# A minibinder against a Rhizopus NmrA-like protein

The target was an NmrA-like domain-containing protein from Rhizopus, and the sequence used may represent a single domain of it. Its binding site combined the edge of a β-sheet with an adjoining surface of helix and strand, where hydrophobic side chains lay among basic ones.

Target sequence: MHTTIITNGDSLLGYAVAFKFLTTSKSESRKYRIFCREKQTLKELELLGAEVIETDYKDEALMCRMLRGVSYIMLVPEYSSNRIKEAQLIMECAKKEKVDYMTLFS

Starting minibinder, 89 residues: NEELDRIVFLATFKTKADKDAFKKALDKVAAGEAEDADLKKLGDLIKELGVTISDGDTYVVAEAVVPESKLDLAFDFLLGMQDLMESMQ

Backbone model:
């Protein structure tokens, strides 16, 4: 079981990479967890098998819980004034939960 | 003015031995020496995207700067890296 997190799945880039991975990867041992602010825009990804989690990237306890046991995180930037603080929380939780693999888009 | 995206893949390992095994496999793929069709494709993508690979004692970094027009190839590269990391577990 390999769980991959993709952040900002409701952004243009986040949606694109999530869609690509969900439609291209056919392994039953792979799970995709997509973070977003409004899950209504991600119904298609849910139909493709993604687990969609609504978050404002401020709840450390939730973030660390969602990263527990995760193999890979794809950190996709958001075009907002809070993007640096959001990335810092995710990175801190990834360190605490010992996520081994990461991709950073910048 | 073409927009460029920096993409950084980072792998961390509990031991130097585990890192060395992954780095050796990745270097073989990047050199075009893999026999597996999916790994050959990954090697082609590393070349096409100009991916640079470096490592420390317990980590490996693969990074590229890609134009927006090559983002789909970059996604294929990241899928290939996921395949490689899972093959080593």

The binder's first strand paired with the target backbone from Asp100 to Ser106. Its third helix laid Phe75, Leu78 and Leu79 on the surface around target Phe21 and Phe105, and formed salt bridges with target Lys20 and Arg30.

All structures were computed, and changes in binding were judged by a prediction model's interface score rather than by experiment. Each step made one replacement in the template, the best binder design up to that point.

## The polar side of the helix

The first step, Q82M, replaced a glutamine that hydrogen-bonded to target Thr4 and lay against Arg30 and Tyr72. Computed binding was essentially unchanged, and the starting design remained the template. Methionine lost the Thr4 bond but kept the other two neighbors and made a backbone hydrogen bond with Tyr72. Binder Glu86 also bonded to that tyrosine, so gains may have offset losses.

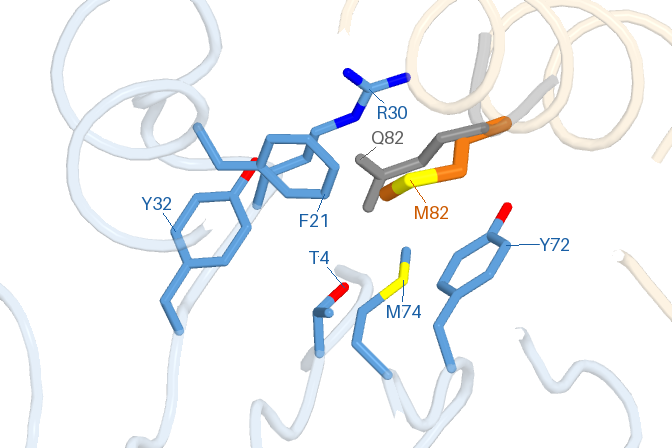
Q82M beside target Thr4, Arg30 and Tyr72, with the old side chain in gray, the new one in orange and target residues in blue. The close-ups each come from a single predicted structure, whose polar contacts are dashed; the text goes by what most predictions agree on, which may be fewer bonds.

D76E lengthened a helix aspartate that formed a salt bridge with target Lys20. The replacement was predicted to impair binding severely and was set aside. Glutamate kept the bridge, but binder Phe9 lost contact with target Tyr72, as did binder Gln82 with target Arg30. Accommodating the extra methylene may have shifted the binder.

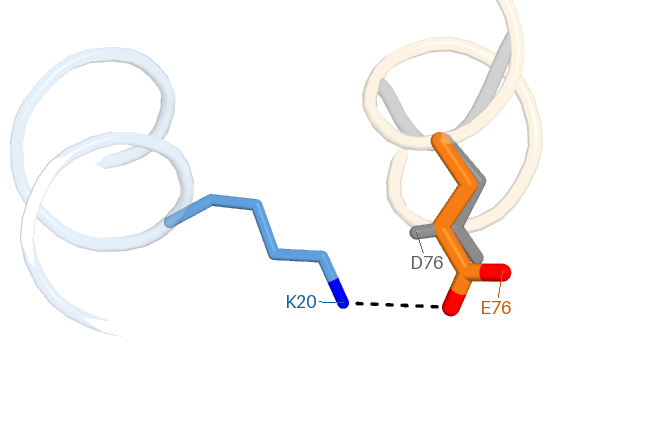
D76E beside target Lys20.

## The pairing strand and the amino terminus

T12Y altered a strand threonine that was hydrogen-bonded to the backbone of target Asp100. Computed binding went up, and this design became the template. Tyr12 retained the bond between the backbones, while binder Leu10 gained contact with target Met102 and binder Gln82 with target Tyr101. Although binder Ala11 and Met85 gave up some packing, the aromatic ring may have helped this end of the strand settle against the target.

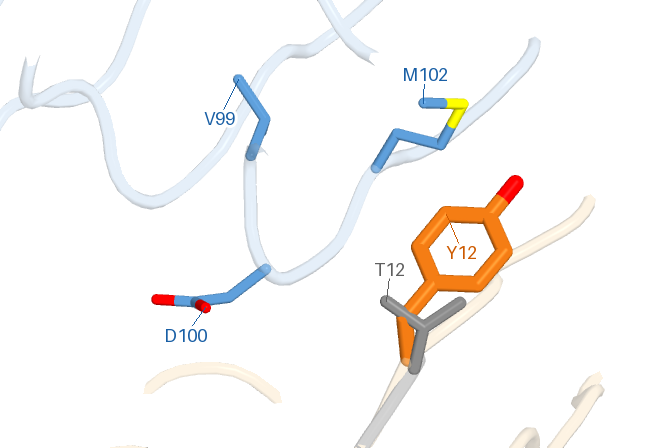
T12Y with target Val99, Asp100 and Met102.

N1H changed the binder's terminal asparagine, which had no lasting contact with the target. The variant was level with the template by the score and was not kept. Histidine found no partner either, as might be expected away from the interface.

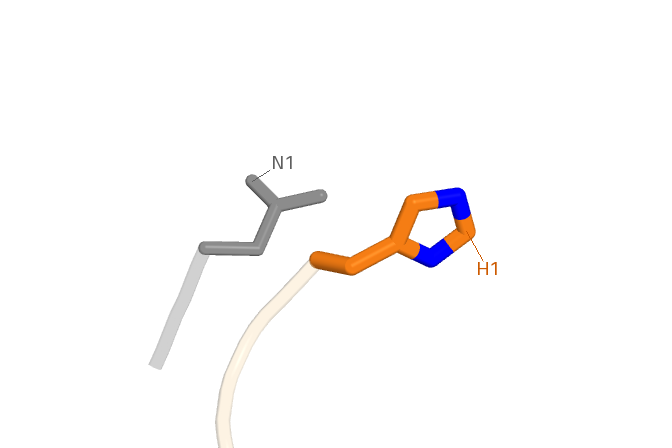
N1H, with no target residue near enough to be drawn.

In the strand, F9L removed a ring that rested against target Tyr72 and Tyr101. The result was far inferior by the score. Leucine only grazed the target, and binder Phe75, Leu78 and Leu79 also lost some packing. The broad phenyl ring probably filled space beside the tyrosines in a way that helped seat the helix as well.

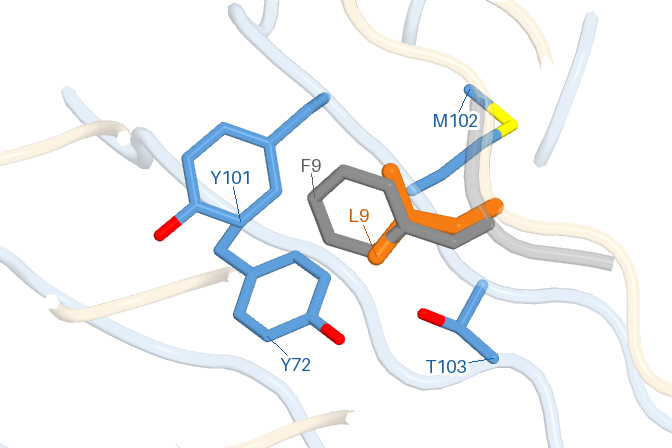
F9L among target Tyr72, Tyr101, Met102 and Thr103.

## The length of the third helix

Q82R put a positive charge in place of the glutamine, which now touched target Tyr101 as well as Thr4, Arg30 and Tyr72. Predicted binding held steady, and the template kept Gln82. Arginine preserved the packing and exchanged the Thr4 hydrogen bond for bonds to target Ser25 and Tyr32. These may have balanced the cost of approaching the like charge of Arg30.

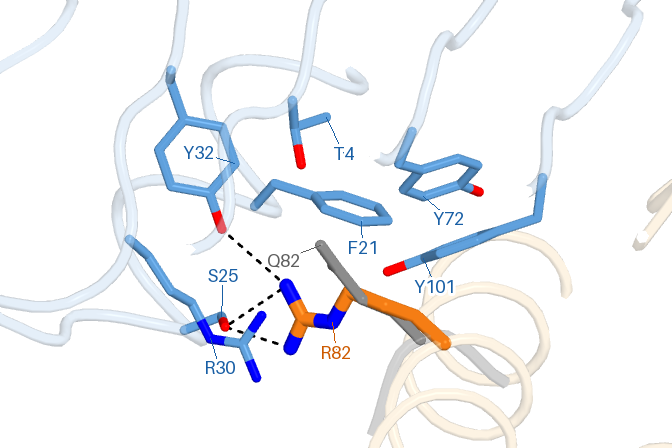
Q82R with target Thr4, Ser25, Arg30, Tyr32, Tyr72 and Tyr101.

L73A trimmed a helix leucine that made no consistent contact with the target. Computed binding scarcely moved, and the replacement was not carried forward. Alanine likewise stayed clear of the target, suggesting that bulk here mattered little to recognition.

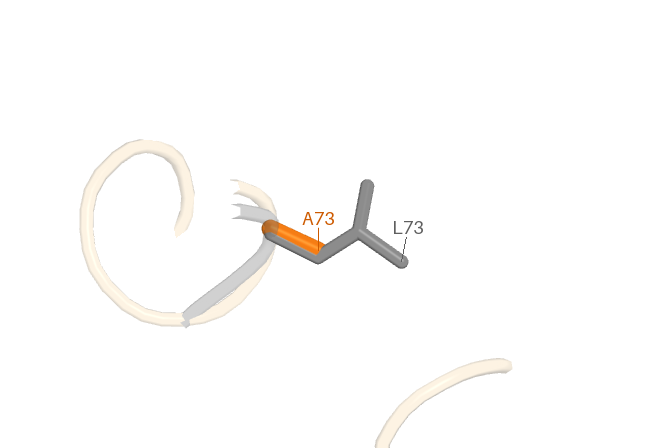
L73A, with no target residue within drawing range.

L78F enlarged the leucine nestled against target Phe21, Thr103 and Phe105. Computed binding went down sharply. The ring touched target Met74 and Thr103 but left both phenylalanines, and binder Phe9 parted from its tyrosine partners. The pocket seemed unable to accept this shape without disturbing the neighboring strand.

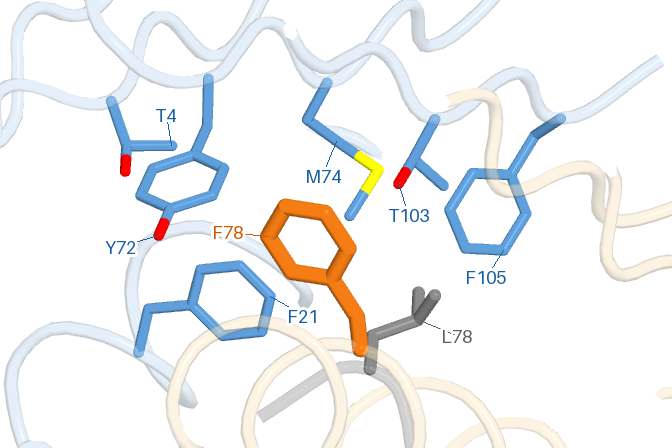
L78F among target Phe21, Met74, Thr103 and Phe105.

E86D shortened a glutamate that lay against target His2 and formed a salt bridge with Arg30. This design was markedly inferior by the score. Aspartate kept both interactions and added a hydrogen bond to target Tyr72, yet binder Phe9 and Leu10 lost their packing. Holding the bridge with a shorter side chain may have drawn the binder out of position.

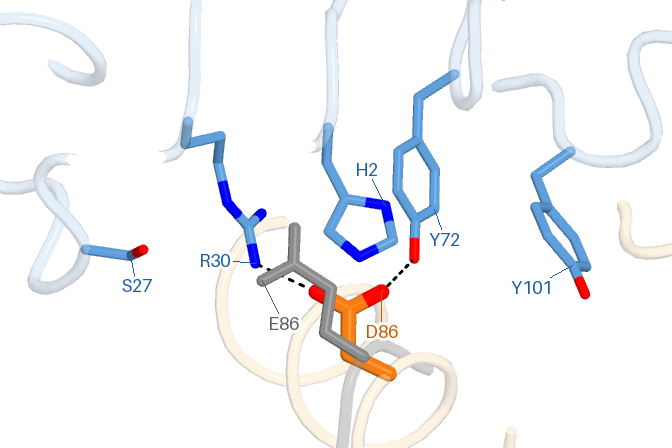
E86D near target His2, Arg30 and Tyr72.

L78Y placed a phenolic ring where leucine met target Phe21, Thr103 and Phe105. It was predicted to impair binding greatly. The complex could not be modelled with confidence, so no new contacts could be assigned, though a poor fit of the large ring was a plausible cause.

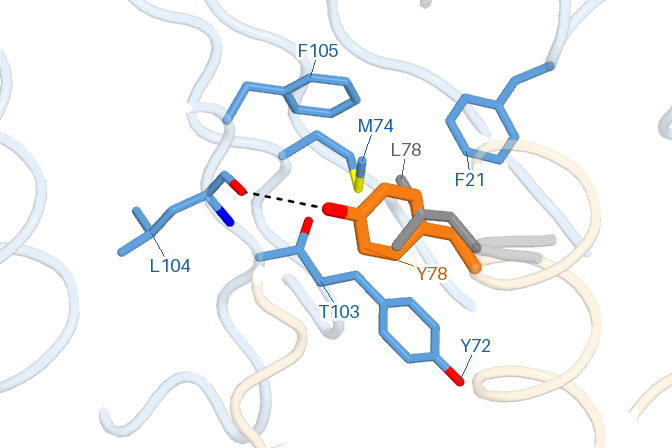
L78Y with target Phe21, Tyr72, Met74, Thr103 and Phe105.

L78E introduced an acid at the same leucine, between target Phe21, Thr103 and Phe105. Computed binding fell steeply. Glutamate hydrogen-bonded to Thr103 and touched Phe21 and Met74 but lost Phe105, and binder Phe9 again left the tyrosines. An altered fit, compounded by a charge in largely nonpolar surroundings, probably outweighed the new bond.

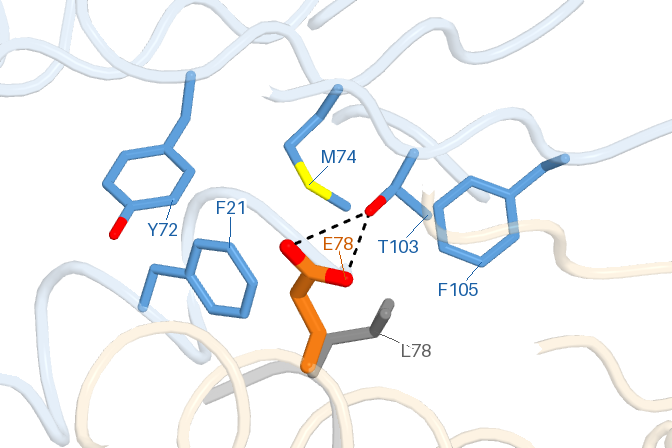
L78E beside target Phe21, Met74, Thr103 and Phe105.

Q82I substituted a branched hydrocarbon for the glutamine that bonded to target Thr4 and touched Arg30, Tyr72 and Tyr101. The variant was far inferior by the score. Of those partners isoleucine retained only Tyr72, and binder Phe9, Leu78 and Leu79 each lost some packing. It apparently lacked the reach and polarity suited to this partly polar spot.

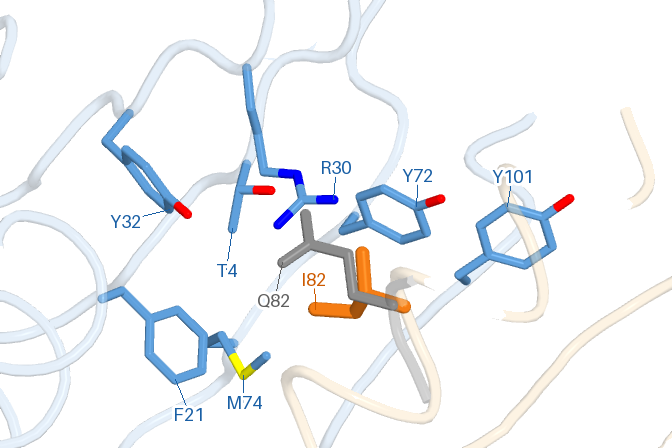
Q82I among target Thr4, Arg30, Tyr72 and Tyr101.

The next step made Q82M again, now in the Tyr12 template, where the glutamine's contacts included target Tyr101. This time it was predicted to impair binding strongly. Methionine lay against target Phe21 and Tyr72, without the glutamine's links to Thr4, Arg30 and Tyr101. This template seemed to favor a long hydrogen-bonding side chain at position 82, and the tolerance for methionine seen in the starting design did not transfer.

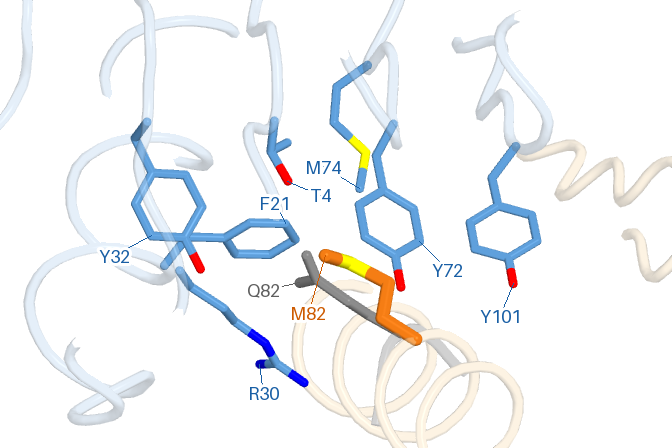
Q82M with target Thr4, Phe21, Arg30, Tyr72 and Tyr101.

L79Y replaced a leucine lying along target Lys20, Phe21 and Ser25. Computed binding went down, though less than with the replacements at position 78. Tyrosine kept Phe21 and Ser25, reached target Thr24 and hydrogen-bonded to Arg30, but it left Lys20, and binder Gln82 lost target Tyr101. The new polar contact perhaps failed to repay the disturbed packing.

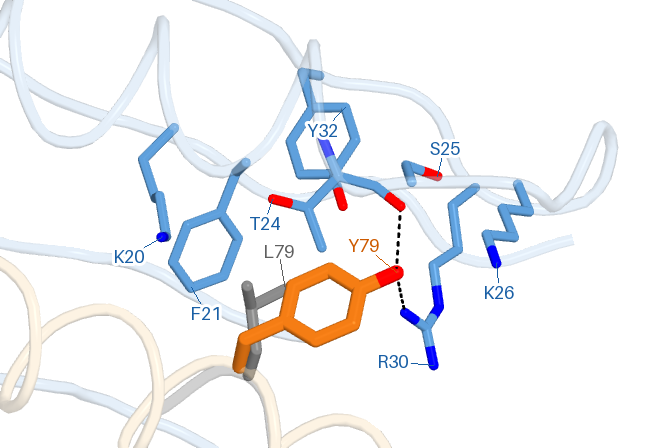
L79Y alongside target Lys20, Phe21, Thr24, Ser25 and Arg30.

L78I exchanged the leucine against target Phe21, Thr103 and Phe105 for its isomer. The design was greatly inferior by the score. Isoleucine kept all these partners and added target Met74, but binder Phe9 lost its tyrosines and binder Leu79 lost target Lys20. Every confidently modelled replacement of Leu78 had cost Phe9 its packing, suggesting that leucine's exact shape let helix and strand engage together.

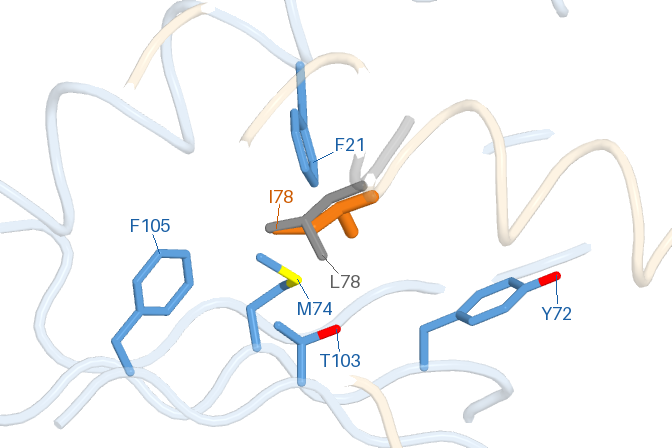
L78I among target Phe21, Met74, Thr103 and Phe105.

## Side chains along the sheet edge

With T12Y still the only replacement in the template, A11L enlarged an alanine that just brushed target Asp100 and Tyr101. Computed binding dropped substantially. Leucine made fuller contact with Tyr101, while binder Leu79 lost target Lys20. These modest changes did not explain so large a fall.

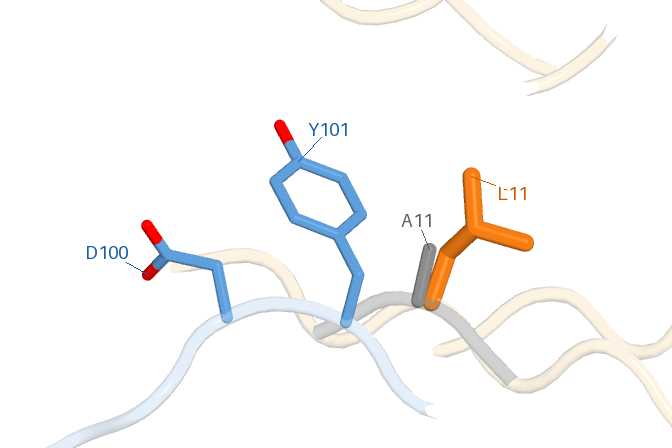
A11L next to target Asp100 and Tyr101.

L10I changed a leucine that both touched target Met102 and paired with its backbone. The replacement was predicted to improve binding and joined T12Y in the template. Isoleucine kept the backbone bond but lost the packing, so the contacts did not account for the gain. Residues branched at the β-carbon generally favor strands, and isoleucine may have steadied the pairing conformation.

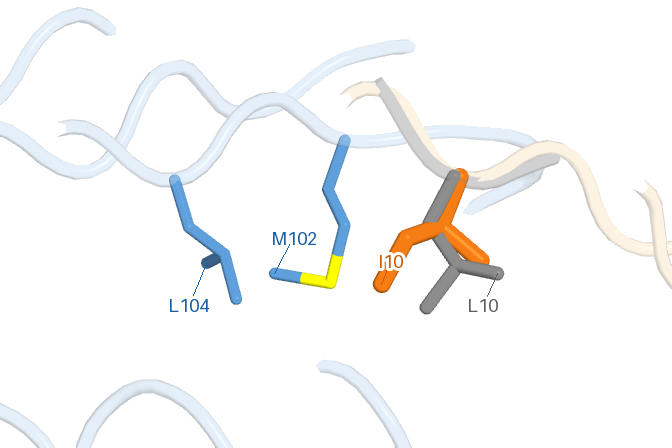
L10I with target Met102 and Leu104.

V8T introduced a hydroxyl at a valine whose backbone paired with target Leu104. The variant was comparable to the new template by the score and was not adopted. Threonine, also β-branched, preserved the pairing, which was probably this position's main contribution.

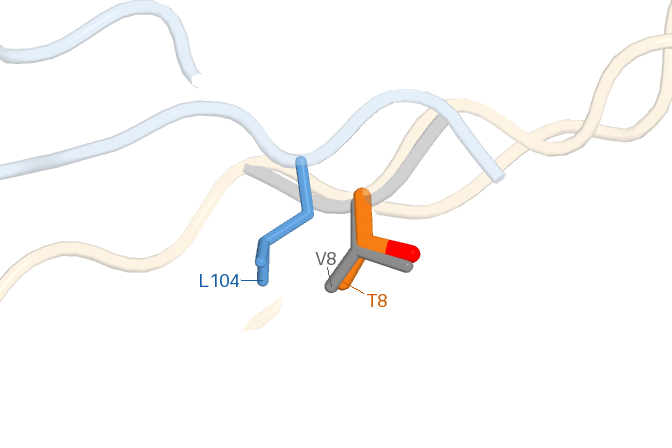
V8T beside target Leu104.

R6G removed the side chain of an arginine that paired through its backbone with target Ser106. Computed binding stayed about the same, and the template kept Arg6. Glycine maintained the pairing and added a backbone hydrogen bond to Ser106, while binder Leu71 reached target Leu13 and binder Gln82 bonded to target Arg30. The arginine side chain appeared dispensable, and the added contacts brought no clear benefit.

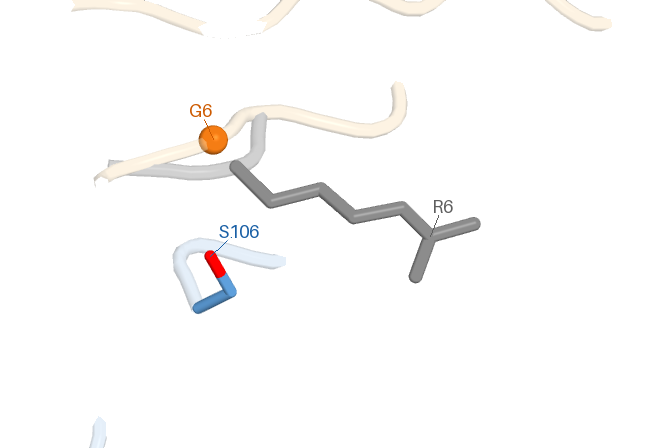
R6G beside target Ser106.

## The interface as a whole

The best design carried T12Y and L10I and was far superior to the starting design by the score. Its interface was predicted with confidence, and in it binder Tyr12 rested against target Met102.

Final sequence: NEELDRIVFIAYFKTKADKDAFKKALDKVAAGEAEDADLKKLGDLIKELGVTISDGDTYVVAEAVVPESKLDLAFDFLLGMQDLMESMQ

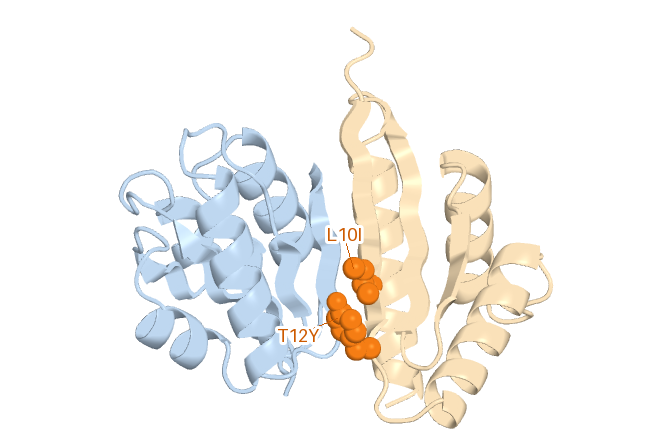
The final complex, with the target in pale blue, the binder in pale orange and the side chains changed by L10I and T12Y as orange spheres.

The predictions favored a binder that extended the target's sheet, pairing positions 6, 8, 10 and 12 with target Ser106, Leu104, Met102 and Asp100. Along this strand they preferred aromatic side chains at 9 and 12, β-branched isoleucine at 10 and small alanine at 11. Glycine at 6 and threonine at 8 were tolerated, as were the replacements outside the interface at 1 and 73.

On the helix, they favored leucine at 78 and 79 against target Phe21, and a long polar side chain, glutamine or arginine, at 82. The acids were best at their original lengths, with Asp76 facing target Lys20 and Glu86 facing target Arg30. Binder Phe75 packed broadly on the target, and binder Asp72 and Asp83 supplied further salt bridges, but these positions were never varied.

The changes to avoid, by these predictions, were a ring, a charge or different branching at 78, tyrosine at 79, leucine at 9 or 11, and a nonpolar residue at 82 once Tyr12 was present. Even conservative exchanges of aspartate and glutamate, or of leucine and isoleucine, could lower computed binding sharply while keeping their own contacts, apparently because strand and helix had to fit the target together.